# An antibody Fv against a JAB domain-containing protein

The binder covers a surface made of helices, neighbouring loops and a little strand, where basic side chains lie beside exposed hydrophobic ones. The target is a JAB domain-containing protein from Candidatus Altarchaeota.

Target sequence: MRIKRNVLEFILGVSRKTYPKEFIGLLRGGPEIIEEVLLIPGSLFGENFATIRLDTKPIDPSIIGSVHSHPGNSLTPSKADLRFFNKTGFIHLILKYPYKDIKDVAAYDNMGNRLELIVEE

Starting Fv: VH: EVQLVQSGAEVKKPGASVKVSCKASGYTSPYIYMHWVRQAPGQGLEWIGGINIVLRTPFYRRKFQGRVTMTADTSTSTVYMELSSLRSEDTAVYYCARSLRGFNPFDYWGQGTLVTVSS VL: DVQVTQSPSSLSASVGDRVTITCRSSESLEDDFGDNGLSWYLHKPGKAPQLLIYEASNRYSGVPDRFSGSGSGTDFTLTISSLQPEDFATYYCQQNGVKDYTFGQGTKVEIK

Modelled complex:
Amino acid sequence: MRIKRNVLEFILGVSRKTYPKEFIGLLRGGPEIIEEVLLIPGSLFGENFATIRLDTKPIDPSIIGSVHSHPGNSLTPSKADLRFFNKTGFIHLILKYPYKDIKDVAAYDNMGNRLELIVEE
Amino acid sequence: EVQLVQSGAEVKKPGASVKVSCKASGYTSPYIYMHWVRQAPGQGLEWIGGINIVLRTPFYRRKFQGRVTMTADTSTSTVYMELSSLRSEDTAVYYCARSLRGFNPFDYWGQGTLVTVSS
Amino acid sequence: DVQVTQSPSSLSASVGDRVTITCRSSESLEDDFGDNGLSWYLHKPGKAPQLLIYEASNRYSGVPDRFSGSGSGTDFTLTISSLQPEDFATYYCQQNGVKDYTFGQGTKVEIK
């Protein structure tokens, strides 16, 4: 899976700005590349998860997955994270403190298998 | 319309391996997960594992870890399950099944493949 | 691992009867969306399983109105409001919210 440099820098920046709160977003792109991040109105600090679900909405094929930050230093998805992945796409990113560079980002499929993540300049 | 067509019945001896195929009609998408479920005679359904047909990332039930390998050929929309070190208790009907848009329920199922393990 | 247990294991009923099958999970299946990762399937000998209900209460496309699902958390129910001749089968619940996905042991619905 590839990620555009500007998207990587954006998610790292948002995660640092919202720390210690968790940042949540949707990913846009194609089957092998993450090209954009959507911030979901009310979801960064609230409980409006209905806007994140893809399984009950008209299909937007450019929405491919999710991204969220952990306030700690773990990139490991929880059981709750895996349930969330099931609602939002097929590719998922987790960021960990200190949100410095790609070493603080991991990519997963819906089952929690780690995927290779390559920055595309 | 989605259809899942599996390979034919197999008879194997203990210690051998079996490879079952499942071909999906229709388009391929990274949202598509293909699962394998088996039913031994007189038993219920048992989930074995699955694979994303585009990402080709398999995931296995812990019980089968080390004995099962799942692969996908995205160009033919075909997934494969290989089960090694066969025992008599592996005698079952093996189904492939699809989940769509996350790992929601299995909405389409193959016709089943009988695998018989006997000496 | 999350275990799901069905009750009863079998039942006898006549056409037109109301049938209720329960499924109990060892852990809550409710997620942060308020959805429950619990599905119901119908399975006849020699045929592939068929999806009836997903997310505890949503009827799958083409499934007749007589099938309904209810419940949340750990306790779930499949109801057939008026049993038809084609409904004599084995029914399975499945938790599909937490890996490793697990099926209940099945409930066989037989002709009285």

All structures and effects described here come from computational prediction, and none is measured. Binder residues carry H: or L: for the heavy or light chain, and residues without a prefix belong to the target. Numbering is sequential along each chain and follows no antibody scheme.

In the starting model, CDR-H1 lies against G89 and F90, CDR-H2 hydrogen-bonds to D109 and N113, and CDR-H3 reaches N86 and M111. The acidic CDR-L1 faces R53, K79, R83 and K87.

## CDR-L1 and the heavy-chain loops

Candidate 1 carries H:P30S/L:F33Y, and the modelled interface deteriorates relative to the start. Originally H:P30 rests against P31 and F90, while L:F33 sits among F49, F84 and K87. Both edits add a hydroxyl at a largely nonpolar contact, which may be unfavorable, but the variant cannot be placed reliably enough to check. The start remains the best design so far.

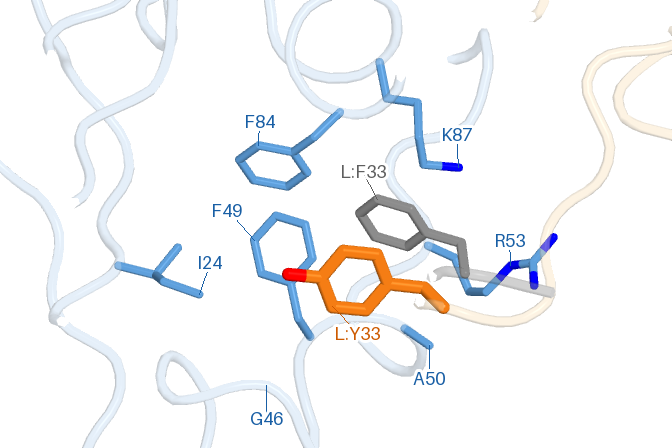
L:F33Y is shown near target F49, F84 and K87, with the old side chain gray, the new one orange and target residues blue. These views use one predicted model apiece and draw its polar contacts as dashes; only those that persist from model to model count as bonds in the text.

Candidate 2, H:L55F/H:G102A/H:F103S, is predicted to be strongly deleterious. H:L55 and H:G102 only graze the target, whereas H:F103 lays its ring against N86 and M111 and hydrogen-bonds to N86 through its backbone. Losing that ring is a plausible cost, although the edits are not separated and the new pose is uncertain.

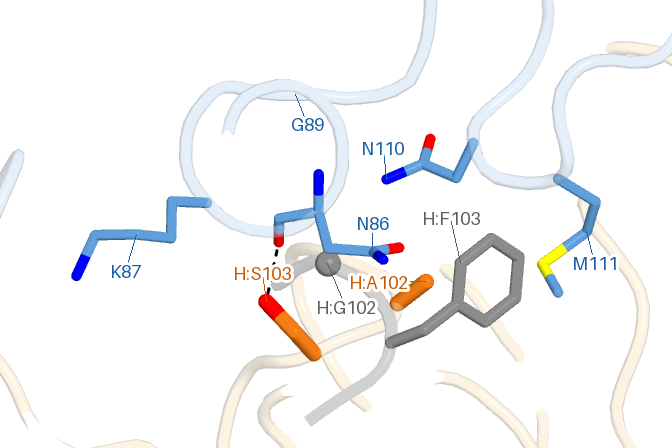
H:F103S and H:G102A are shown with target N86, N110 and M111.

With H:Y31E/H:G102P/H:F103N, candidate 3, the modelled interface deteriorates. In the start, H:Y31 covers G89 and F90 and hydrogen-bonds to the I63 backbone. The variant gives up two contacting rings and puts a rigid proline in CDR-H3. Any of these changes could matter, and no dependable pose emerges to distinguish them.

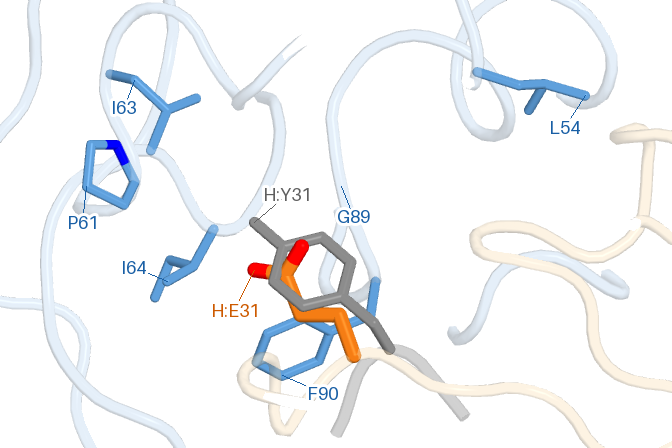
H:Y31E is shown beside target I63, G89 and F90.

Candidate 4 combines H:L55D/H:G102R/L:L29I and is predicted to be deleterious. All three original residues make only glancing contact: H:L55 with P31, F90, D109 and L115, H:G102 with N86 and N110, and L:L29 with R83. An aspartate may fit poorly among nonpolar groups and the acidic D109, but the variant's placement is unresolved.

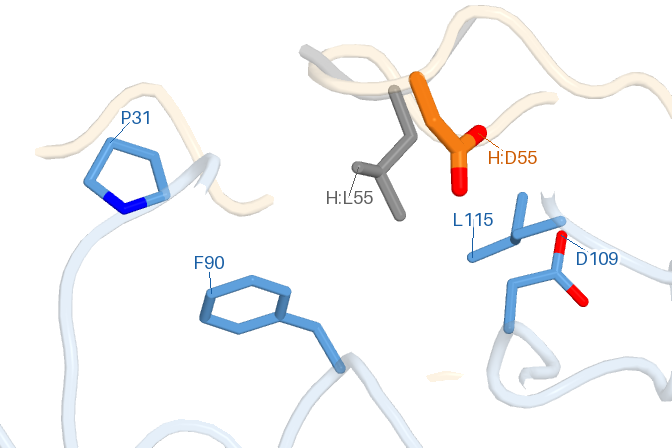
H:L55D is shown near target P31, F90, D109 and L115, with the variant laid onto the earlier design's pose.

Candidate 5 makes the single edit H:R101I, and the modelled interface deteriorates sharply. The arginine in CDR-H3 lies against L54 and I59, while the isoleucine variant has no reliable pose. Hydrophobic neighbours are therefore no guarantee that a hydrophobic replacement fits. Branching close to the backbone may suit this loop poorly.

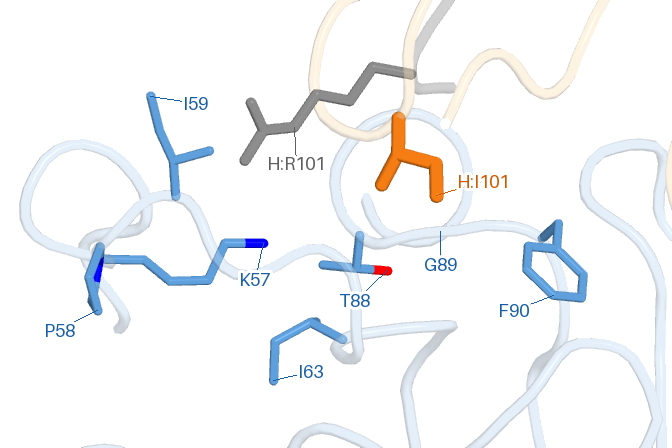
H:R101I is shown among target P58, I59, I63 and F90.

Candidate 6 is L:F33Y alone, which is predicted to be deleterious. The phenylalanine's contacts with F49, F84 and K87 give way to an uncertain pose. Since the only addition is a hydroxyl, the site seems to lack room or a partner for it. This edit could also contribute to the outcome of candidate 1.

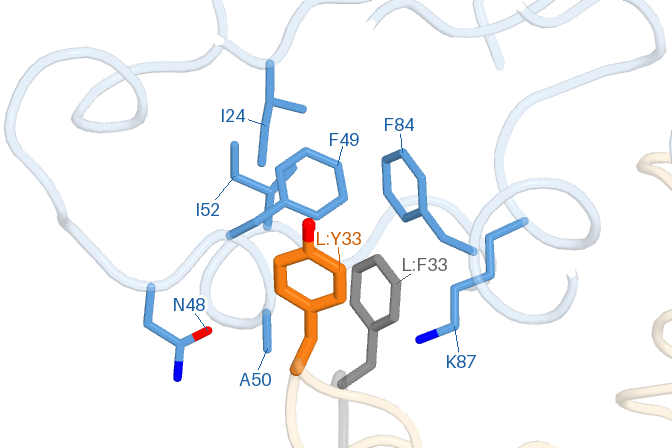
L:F33Y is shown with target F49, I52, F84 and K87.

In candidate 7, H:Y31E/H:R101G/H:F103K, the modelled interface deteriorates greatly. The edits replace the side chains that meet G89 and F90, L54 and I59, and N86 and M111, respectively. Disturbing so much packing together is a likely burden, though the new contacts cannot be read with confidence.

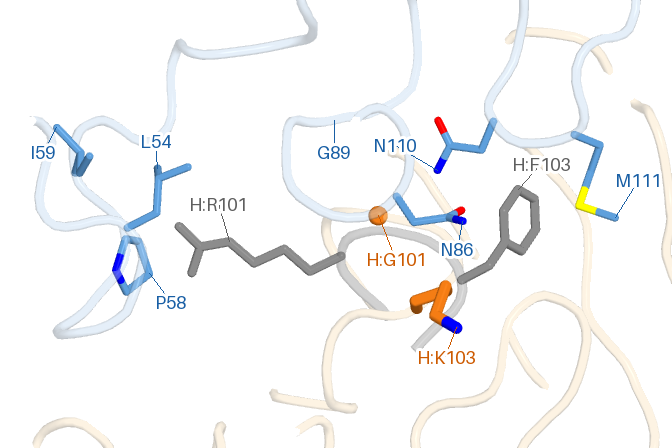
H:R101G and H:F103K are shown with target L54, I59, N86 and M111.

Candidate 8, H:R101G/H:F103Q, is predicted to be neutral. H:G101 only brushes N86. H:Q103 keeps the backbone hydrogen bond to N86, lies against L82 and N86, and adds hydrogen bonds to the backbones of L82 and N110. Elsewhere, H:Y31 gains contact with I52, L:Y54 with L54, and L:V98 with L82. These gains may offset the lost packing, so a ring at position 103 is not indispensable in this combination. The start is still the best design so far.

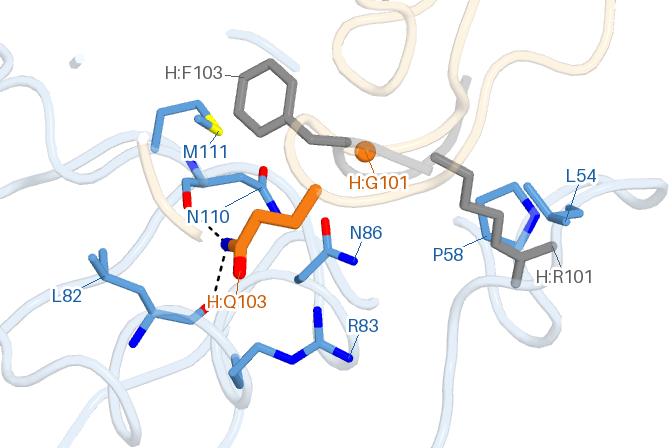
H:F103Q and H:R101G are shown near target L82, N86, N110 and M111.

## CDR-L3 and CDR-H2 around M111

Candidate 9 carries L:G97F/L:K99R/L:Y101F, and the modelled interface improves. L:F97 rests against R83, which the glycine hardly reaches. L:R99 keeps the lysine's contact with M111, and L:F101 settles against that methionine where the tyrosine only skims it.

The pose shifts too. H:L55 meets L115, H:F103 meets R83 and L:D35 hydrogen-bonds to the T51 backbone, while H:P30 loses F90 and H:Y31 loses I63 and G89. Fuller packing around R83 and M111 may outweigh those losses, but no single edit can take the credit. All three are carried forward.

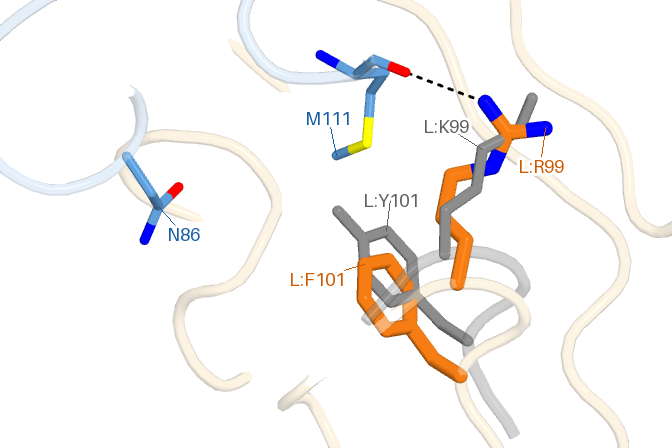
L:K99R and L:Y101F are shown with target N86 and M111.

Candidate 10 adds H:T57D/L:V98P and is predicted to be deleterious against the best design so far. The threonine's hydrogen bond to D109 is replaced by an aspartate pressed against D109 and L115, bringing two negative charges together. The proline makes only slight contact with K79, where the valine packs. Repulsion and looser packing are both plausible causes, despite some recovered CDR-H1 contacts. Neither edit is kept.

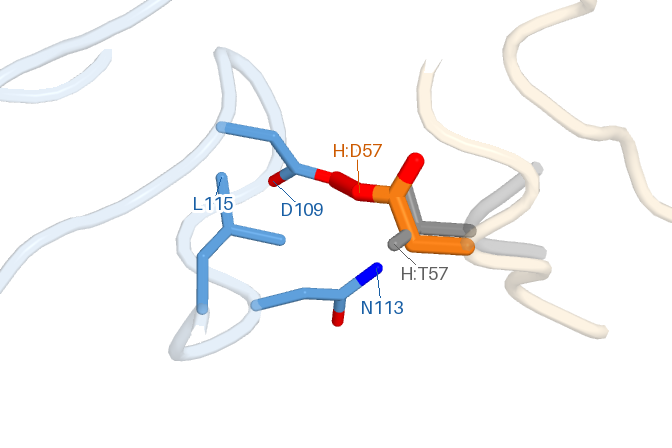
H:T57D is shown beside target D109, N113 and L115.

## The loops facing R83, N86 and K87

With H:I32V/H:F103G/L:G37D, candidate 11, the modelled interface deteriorates severely. H:V32 lacks the isoleucine's contact with F90. H:G103 merely grazes N86, whereas the phenylalanine spans L82, R83, N86 and M111. In a shifted pose, L:D37 and L:E55 gain salt bridges to K87, but L:D31 loses its bridge to R83. The new charge pairs apparently cannot replace what is lost, and the edits are dropped.

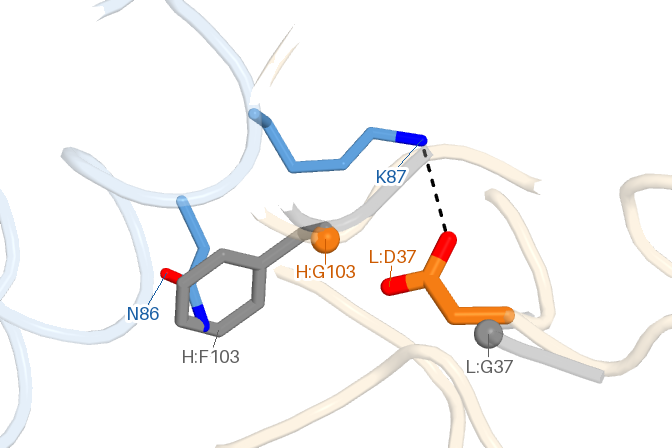
H:F103G and L:G37D are shown near target N86 and K87, with the old binder laid onto the new pose.

Candidate 12, L:D31R/L:F33N, is predicted to be strongly deleterious. L:D31 pairs with R83 and K87, and L:F33 nestles among F45, G46, F49, F84 and K87. The variant yields no trustworthy pose. Reversing a charge beside basic residues and removing a ring from an aromatic patch are both likely to be costly.

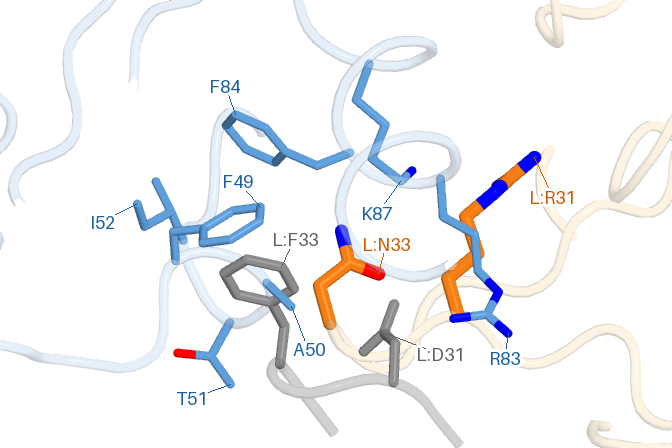
L:F33N and L:D31R are shown with target F49, R83, F84 and K87.

Candidate 13 makes the edit H:R101Y, which is predicted to be beneficial. In the pose inherited from candidate 9, the arginine lies against N86 and G89 and bonds to N110 through its own backbone. Tyrosine preserves these contacts but loses a hydrogen bond to the K87 backbone, and light-chain bonds to the T51 and L54 backbones also disappear. The contacts alone do not explain the gain. A flat, uncharged ring may suit this basic neighbourhood, and the edit is carried forward.

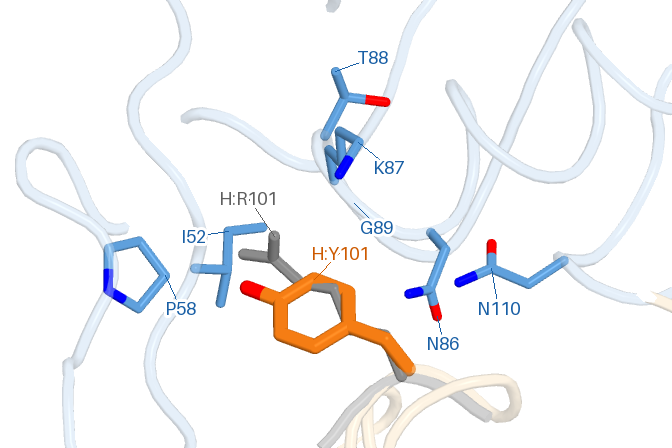
H:R101Y is shown among target N86, K87, G89 and N110.

## CDR-H2 and the light chain near T51 and R53

For candidate 14, H:P58V/L:D35E/L:F97L, the modelled interface deteriorates markedly. H:V58 loses the proline's backbone hydrogen bond to N113. L:E35 keeps the salt bridge to K87 but touches T51 without the aspartate's hydrogen bond. L:L97 still meets R83, while H:Y101 loses its packing against N86. Precise geometry may matter even when charge and hydrophobicity are conserved. The edits are not retained.

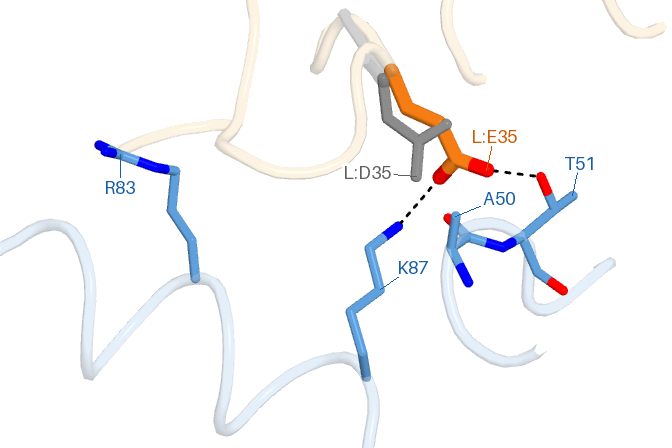
L:D35E is shown with target A50, T51, R83 and K87.

Candidate 15 carries H:I53P/L:Y54L, and the modelled interface improves. Neither H:I53 nor H:P53 contacts the target steadily. The framework residue L:Y54 lies against R53 and L54, and leucine gives up those contacts, while L:D35 gains a salt bridge to R53. The smaller side chain may free R53, or the proline may reshape CDR-H2, but their effects are not separated. Both edits are kept.

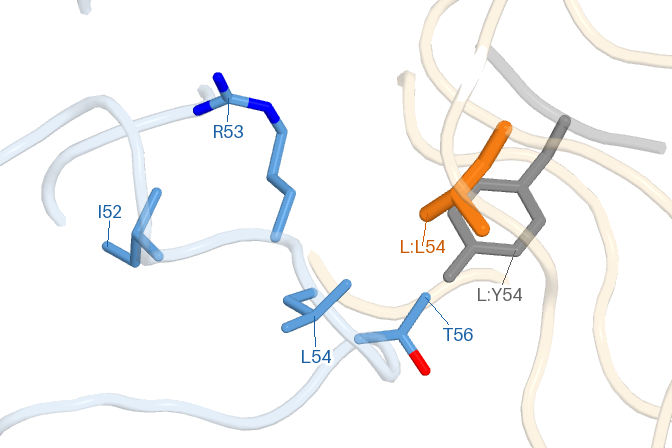
L:Y54L is shown near target I52, R53, L54 and T56.

## The whole interface

Candidate 15 is the best design overall, carrying H:I53P/H:R101Y/L:Y54L/L:G97F/L:K99R/L:Y101F. Its modelled interface improves greatly on the start and is predicted with confidence.

Final Fv: VH: EVQLVQSGAEVKKPGASVKVSCKASGYTSPYIYMHWVRQAPGQGLEWIGGINPVLRTPFYRRKFQGRVTMTADTSTSTVYMELSSLRSEDTAVYYCARSLYGFNPFDYWGQGTLVTVSS VL: DVQVTQSPSSLSASVGDRVTITCRSSESLEDDFGDNGLSWYLHKPGKAPQLLILEASNRYSGVPDRFSGSGSGTDFTLTISSLQPEDFATYYCQQNFVRDFTFGQGTKVEIK

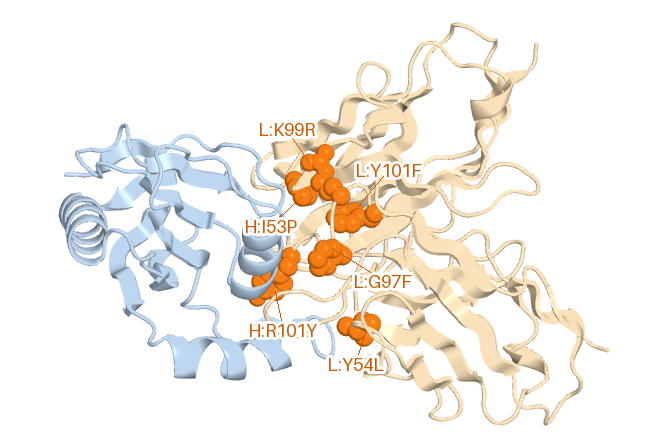
The final complex is shown with the target pale blue, the binder pale orange and side chains that differ from the start as orange spheres.

The predictions favor aromatic packing across R83, N86 and M111, supplied by H:Y101, H:F103, L:F97 and L:F101. Glutamine is tolerated in place of H:F103 when paired with H:G101. Along CDR-L1, they favor the aspartates L:D31 and L:D35 facing R53, R83 and K87, with the plain phenyl ring of L:F33 against F84. The favored design also keeps H:Y31 over G89 and F90, and hydrogen bonds from H:Y33, H:T57 and H:P58 to N110, D109 and N113, respectively.

Single edits on the starting design argue against L:F33Y and H:R101I. Combined edits suggest, less directly, avoiding an acid beside D109, a positive charge in place of L:D31, and a very small residue in place of H:F103.